Target, a NIPSNAP protein from Pseudomonadota: MSNSLWIHYARPRPHWYRLSETERREKQARWDQLAKQAIQAGAARIGVYHIRGQHDFQTVELWHFPDAEAAFAHWANLTAAAYNEWFAFSNNIGLPLENSAYEHAGS

Starting minibinder, 71 residues: DEETLKDLERDLKQIERNFDQQLKLARRSPNGENSKEFIRLLKKFGRRNIRQFKAIIKNYERQEKKKKKSQ

Here is the predicted structure of the unmutated complex.
Amino acid sequence: MSNSLWIHYARPRPHWYRLSETERREKQARWDQLAKQAIQAGAARIGVYHIRGQHDFQTVELWHFPDAEAAFAHWANLTAAAYNEWFAFSNNIGLPLENSAYEHAGS
Amino acid sequence: DEETLKDLERDLKQIERNFDQQLKLARRSPNGENSKEFIRLLKKFGRRNIRQFKAIIKNYERQEKKKKKSQ
């Protein structure tokens, strides 16, 4: 599989707001380093947005990964770095729809 | 704290439900070869993620108990 979409919704957990600014920056720097490593390995972060909806998530990130395994691995790396202790997150992996529609539309 | 612990526990249940749902959806997908690879990856990483998150919650509970005893 190639060109996998990763949609990452997030919101802070209550105890995040009780950290000092320094503590939040240190934790964020760790996760930012994982993001840099993923990009160096071929991922692309398309954008980061505030989001509103029928849910309590506050942000969404849209990424392309070279394949689904890379997306799953990045998700697992965040969990191993304790991201899910501080943020509730929902991760969604998109796969191409055969590409037949894009092939016809792109001509 | 208790608000955070409730949030973590609720999220674990949601993650477990989502794992089960995603596995069912992947097995019924018309995109057969992608479904087989996705099922492999979901089992490999989804189970690991659940295990890791359970460990995070258990560690959080231990740290909260230590804080209460030291106060």

The binder lays two helices across the site. Helix 1 meets a basic patch formed by target R11, R13 and R18, around P14 and H15. Helix 2 covers a largely nonpolar surface around target F72 and continues past W75 and T79 toward E85. All structures and binding effects described here come from computation, and none has been measured.

Each candidate is a mutation of the parent sequence, meaning the best binder design so far.

Q: How does N31G, in the loop between the helices, fare?

A: It scores about level with the parent sequence, which stays. N31 only grazes target E98, and glycine has no lasting contact, so there is probably little to lose here.

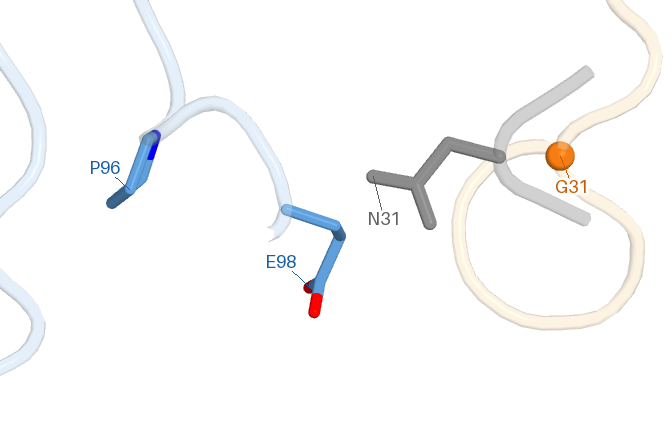
N31G near target P96 and E98, with the old side chain gray, the new one orange and target residues blue. Each close-up shows one of several predicted models, with close polar atoms joined by dashes; a bond that most other predictions lack is treated as absent in the text.

Q: What does D11N do in helix 1?

A: It is predicted to bind better and is carried forward. D11 forms a salt bridge with target R13. Asparagine still lies against R13 and hydrogen-bonds to it, while also touching target A88 and bonding to the backbone of F89. An amide can donate hydrogen bonds as well as accept them, which may suit a spot between an arginine and a strand. Binder I15 also gains contact with target F89.

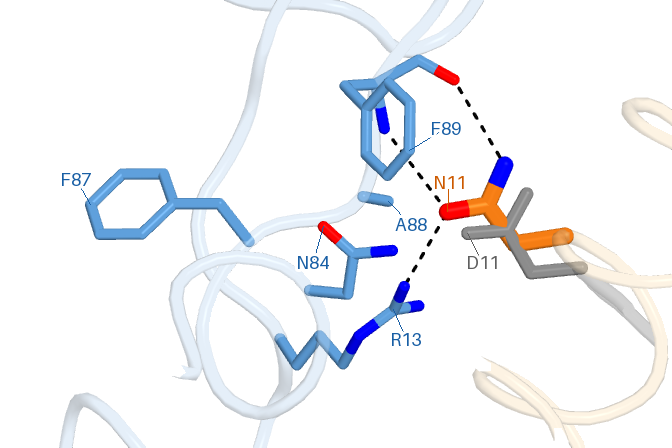
D11N with target R13, A88 and F89.

Q: What follows from F45H, in helix 2?

A: Predicted binding hardly changes, and F45 stays. Phenylalanine rests against target E69, F72, A73 and A76, whereas the smaller, more polar histidine keeps only F72. That ring contact may be enough.

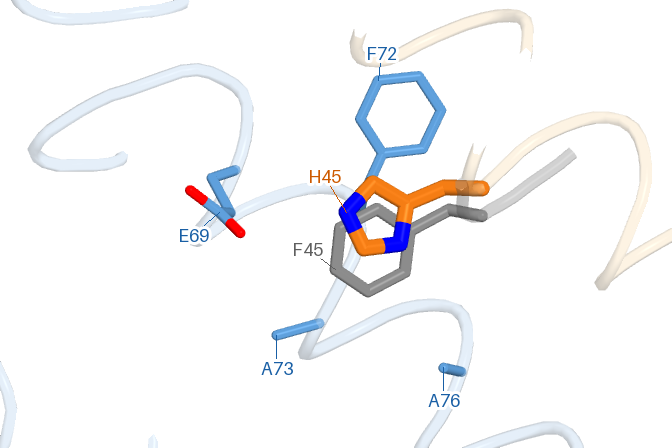
F45H with target E69, F72, A73 and A76.

Q: How does L8Y, in helix 1, compare?

A: This candidate is a poorer predicted binder and is dropped. Tyrosine keeps leucine's contacts with target R13 and E85 and adds a hydrogen bond to the E85 backbone. Although contacts also form elsewhere, binder T4 leaves target R13, binder D7 loses its backbone bond to that arginine, and binder I15 leaves target F89. Accommodating tyrosine may shift helix 1.

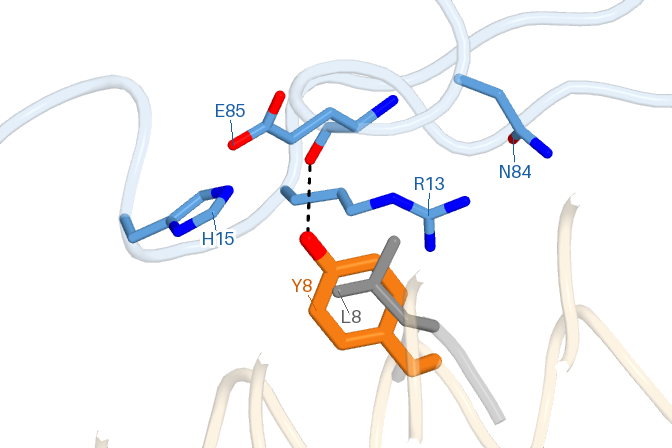
L8Y with target R13, H15 and E85.

Q: What is the effect of N49D, in helix 2?

A: It scores above the parent sequence and joins D11N in all later candidates. Asparagine touches target W75 and hydrogen-bonds to T79; aspartate bonds to W75 instead. A carboxylate is a good acceptor for the tryptophan ring NH, which may explain the gain. Binder Q52 may also contribute, through new hydrogen bonds to target N84 and the T79 backbone.

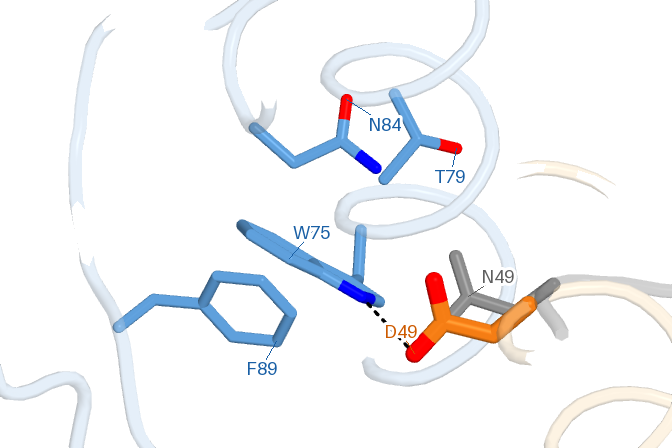
N49D with target W75, T79 and N84.

Q: Does R10W, in helix 1, alter the prediction?

A: Not appreciably, so R10 remains. Arginine forms a salt bridge with target D56 but sits near the positive target R11. Tryptophan gives up both the attraction and the repulsion and leans on target D56 and F57, apparently an even trade.

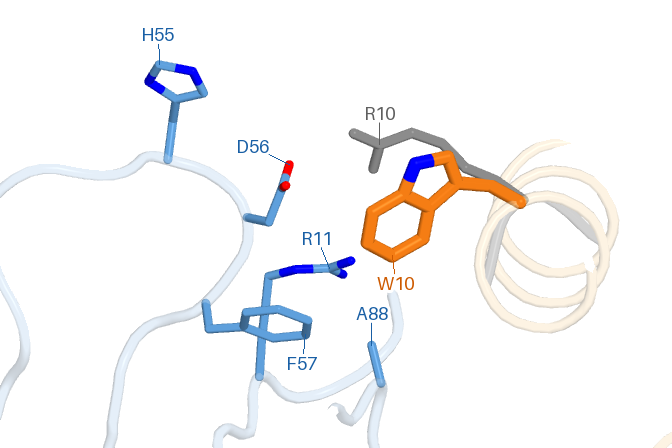
R10W with target R11, D56 and F57.

Q: Where does L42Y, in helix 2, land?

A: It is about even with the parent sequence and is not kept. Both side chains press against target F72, and the larger ring finds no new partner.

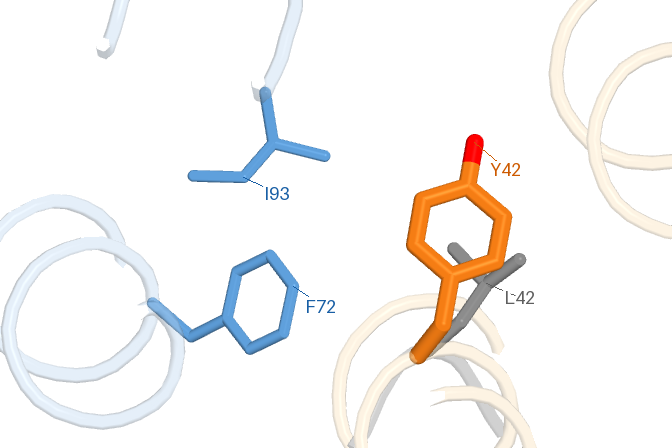
L42Y with target F72 and I93.

Q: What happens with E3D, early in helix 1?

A: The candidate is predicted to bind about as well, and E3 stays. The shorter acid still touches target P14 but loses the salt bridge to R18, suggesting that this pairing is dispensable.

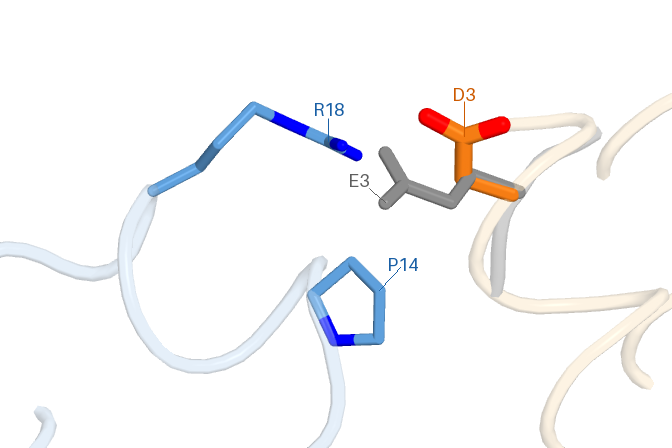
E3D with target P14 and R18.

Q: How does I15V, in helix 1, fare?

A: The prediction is much the same, so I15 is retained. Valine is a carbon smaller than isoleucine, but it is also branched and nonpolar and still reaches target F89.

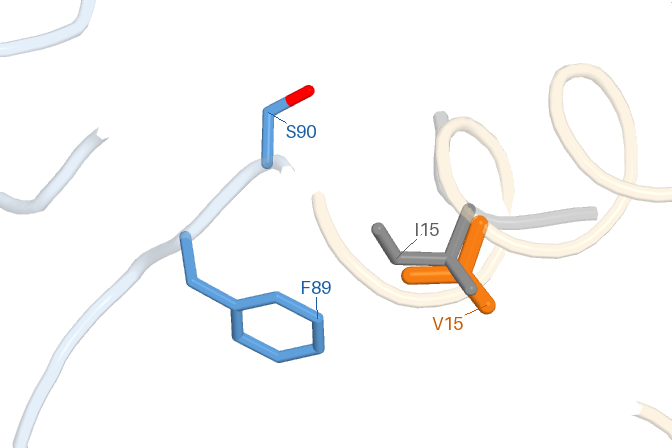
I15V with target F89 and S90.

Q: What does Y60T do, late in helix 2?

A: It makes no clear difference to predicted binding and is set aside. The tyrosine lies against target H15, while threonine makes no lasting contact, so this interaction seems to contribute little.

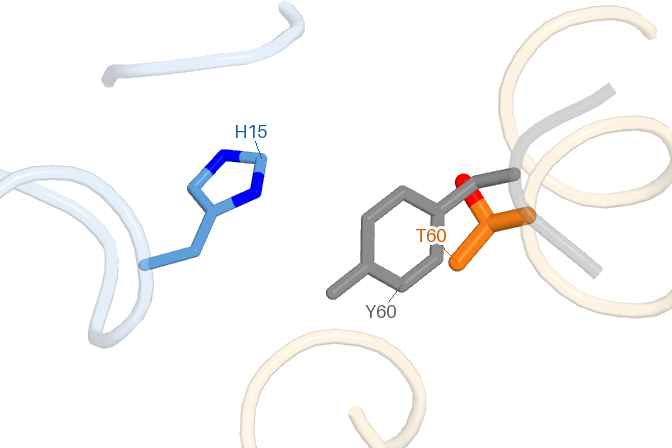
Y60T with target H15.

Q: How does L41A, in helix 2, compare?

A: It roughly ties with the parent sequence, which is unchanged. Leucine touches target A68, E69 and F72, and alanine only F72. New hydrogen bonds from binder N18 to target N92 and from binder Q22 to the target N91 backbone may offset the lost packing.

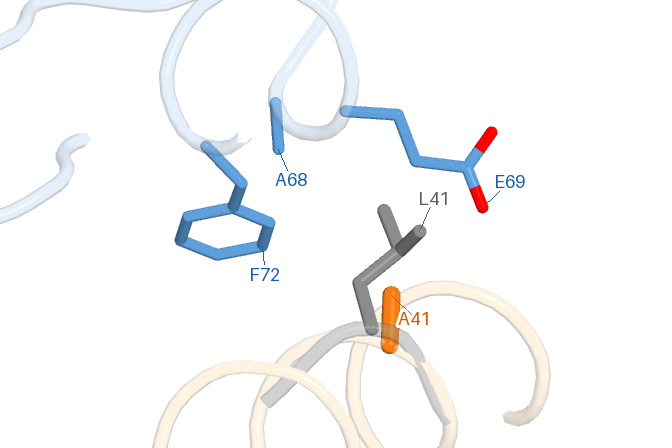
L41A with target A68, E69 and F72.

Q: What follows from D7Y, in helix 1?

A: It is predicted to bind far more weakly and is discarded. D7 forms salt bridges with target R11 and R13 and touches P14. Tyrosine hydrogen-bonds to R13 and lies against R13, P14 and H15, but cannot balance the arginines' charge, the likely cause of the drop. Binder T4 also loses its bond to the target H15 backbone.

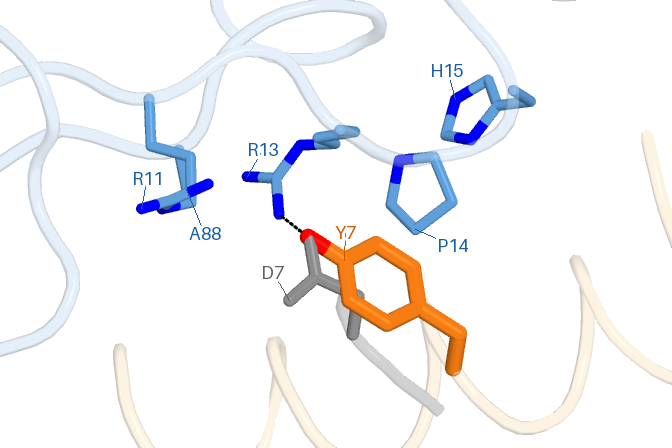
D7Y with target R11, R13, P14 and H15.

Q: What is the effect of Q14R, in helix 1?

A: Predicted binding holds steady, and Q14 stays. A hydrogen bond to target D56 becomes a salt bridge, and arginine also bonds to the target F89 backbone, while binder N11 loses touch with target A88. The contacts do not clearly explain the lack of gain.

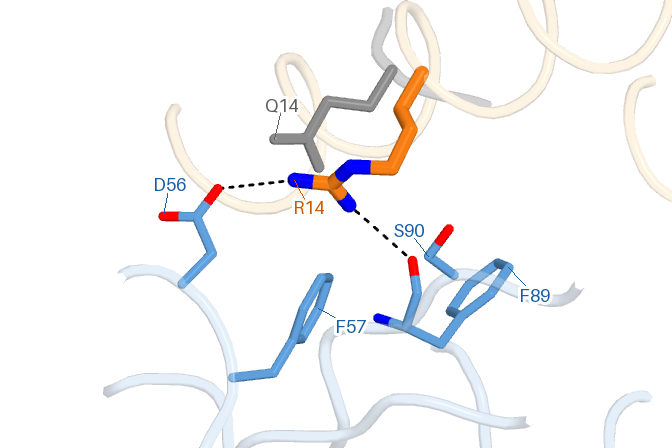
Q14R with target D56 and F89.

Q: Where does D7R, in helix 1, land?

A: It scores far below the parent sequence, so D7 stays. No reliable bound arrangement emerges, leaving the new contacts unknown. A positive side chain replacing the acid that paired with target R11 and R13 presumably turns attraction into repulsion. Together with D7Y, this points to a need for negative charge here.

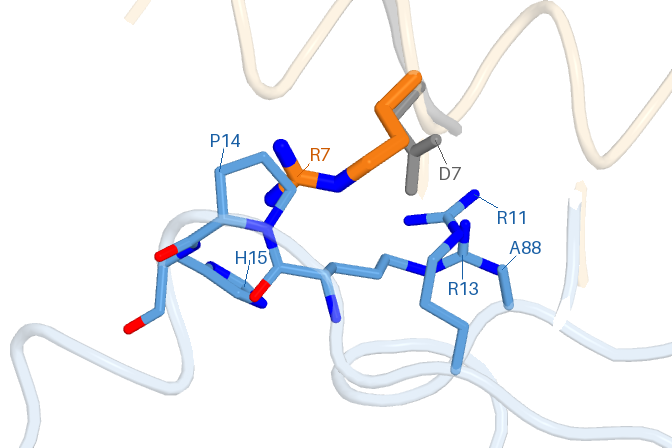
D7R overlaid on the parent sequence's pose, with target R11, R13 and P14.

Q: What happens with R10D, in helix 1?

A: It is a comparable predicted binder and is not adopted. Arginine's salt bridge to target D56 and its closeness to target R11 both disappear. An acid could in principle pair with R11, but this one finds no stable partner.

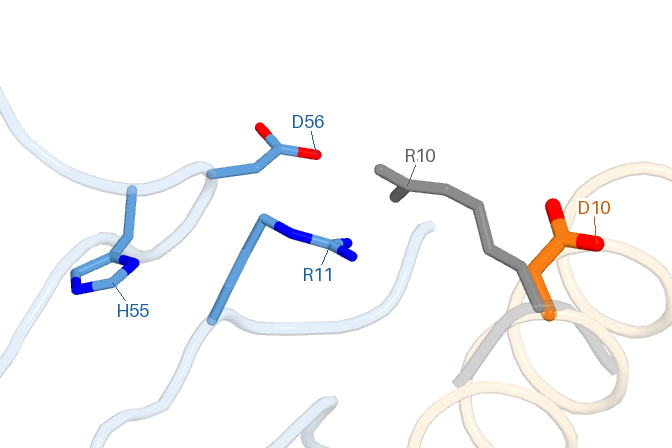
R10D with target R11, H55 and D56.

Q: How does L8F, in helix 1, fare?

A: It scores close to the parent sequence, which keeps L8. Leucine here touches only target R13, and phenylalanine adds H15 and E85 without evident benefit. Since a ring is tolerated, the hydroxyl may have been the trouble in L8Y, although that candidate lacked N49D and the comparison is imperfect.

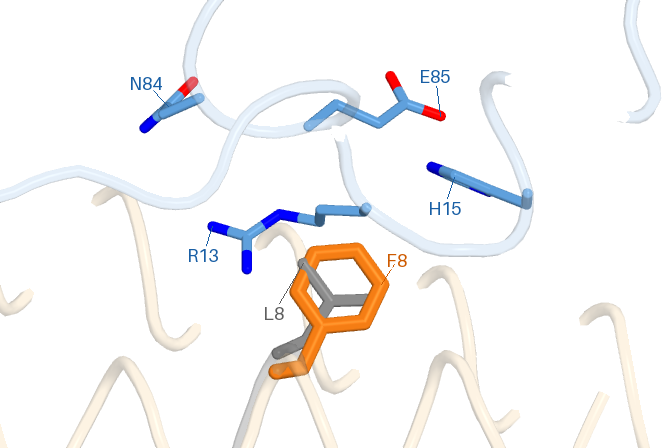
L8F with target R13, H15 and E85.

Q: Does R10N, in helix 1, alter the prediction?

A: It leaves it about the same, and R10 remains. Asparagine loses the pairing with target D56, avoids the like charge of target R11 and makes no persistent contact. With basic, aromatic, acidic and neutral polar side chains scoring alike, this position appears permissive.

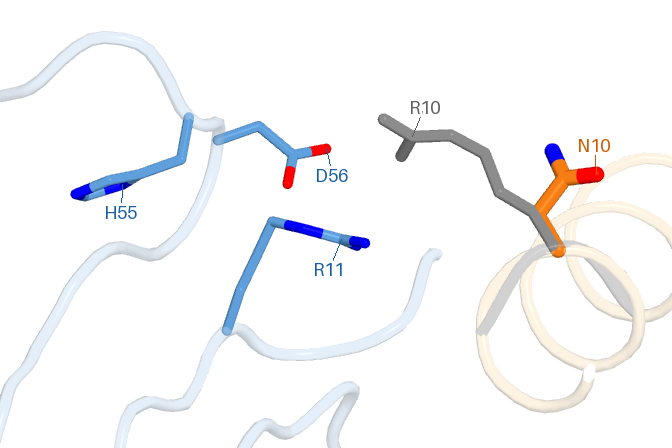
R10N with target R11, H55 and D56.

The best design overall is D11N+N49D, predicted to bind far better than the starting minibinder and modelled with a confident interface: DEETLKDLERNLKQIERNFDQQLKLARRSPNGENSKEFIRLLKKFGRRDIRQFKAIIKNYERQEKKKKKSQ

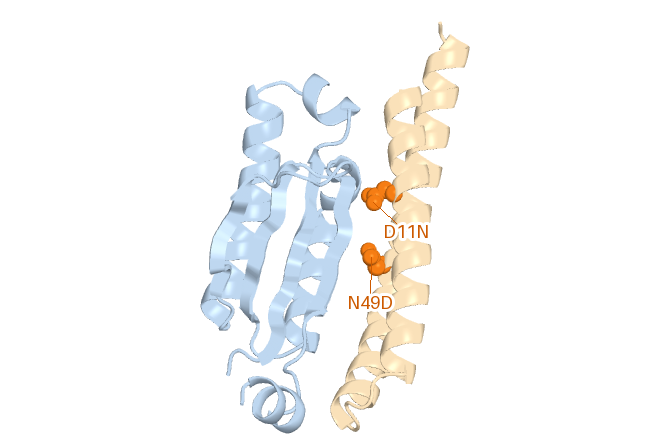
The final complex, with the target pale blue, the binder pale orange and the D11N+N49D side chains as orange spheres.

For this target, the predictions favor well-placed polar side chains at three binder positions. Position 7 calls for an acid, here aspartate, against target R11 and R13. Position 11 does better with a neutral amide that links target R13 to the F89 backbone. Position 49 does better with aspartate accepting a hydrogen bond from target W75, with binder Q52 bonding nearby to target T79 and N84.

Binder F38, L41, L42 and F45 supply nonpolar cover for target F72, though the single mutations tried at 41, 42 and 45 suggest some freedom in size and shape. Binder positions 3, 10, 14, 15, 31 and 60 also tolerate the changes tried. The predictions argue strongly against tyrosine or arginine at position 7, also disfavor tyrosine at position 8, and do not reward added contacts for their own sake.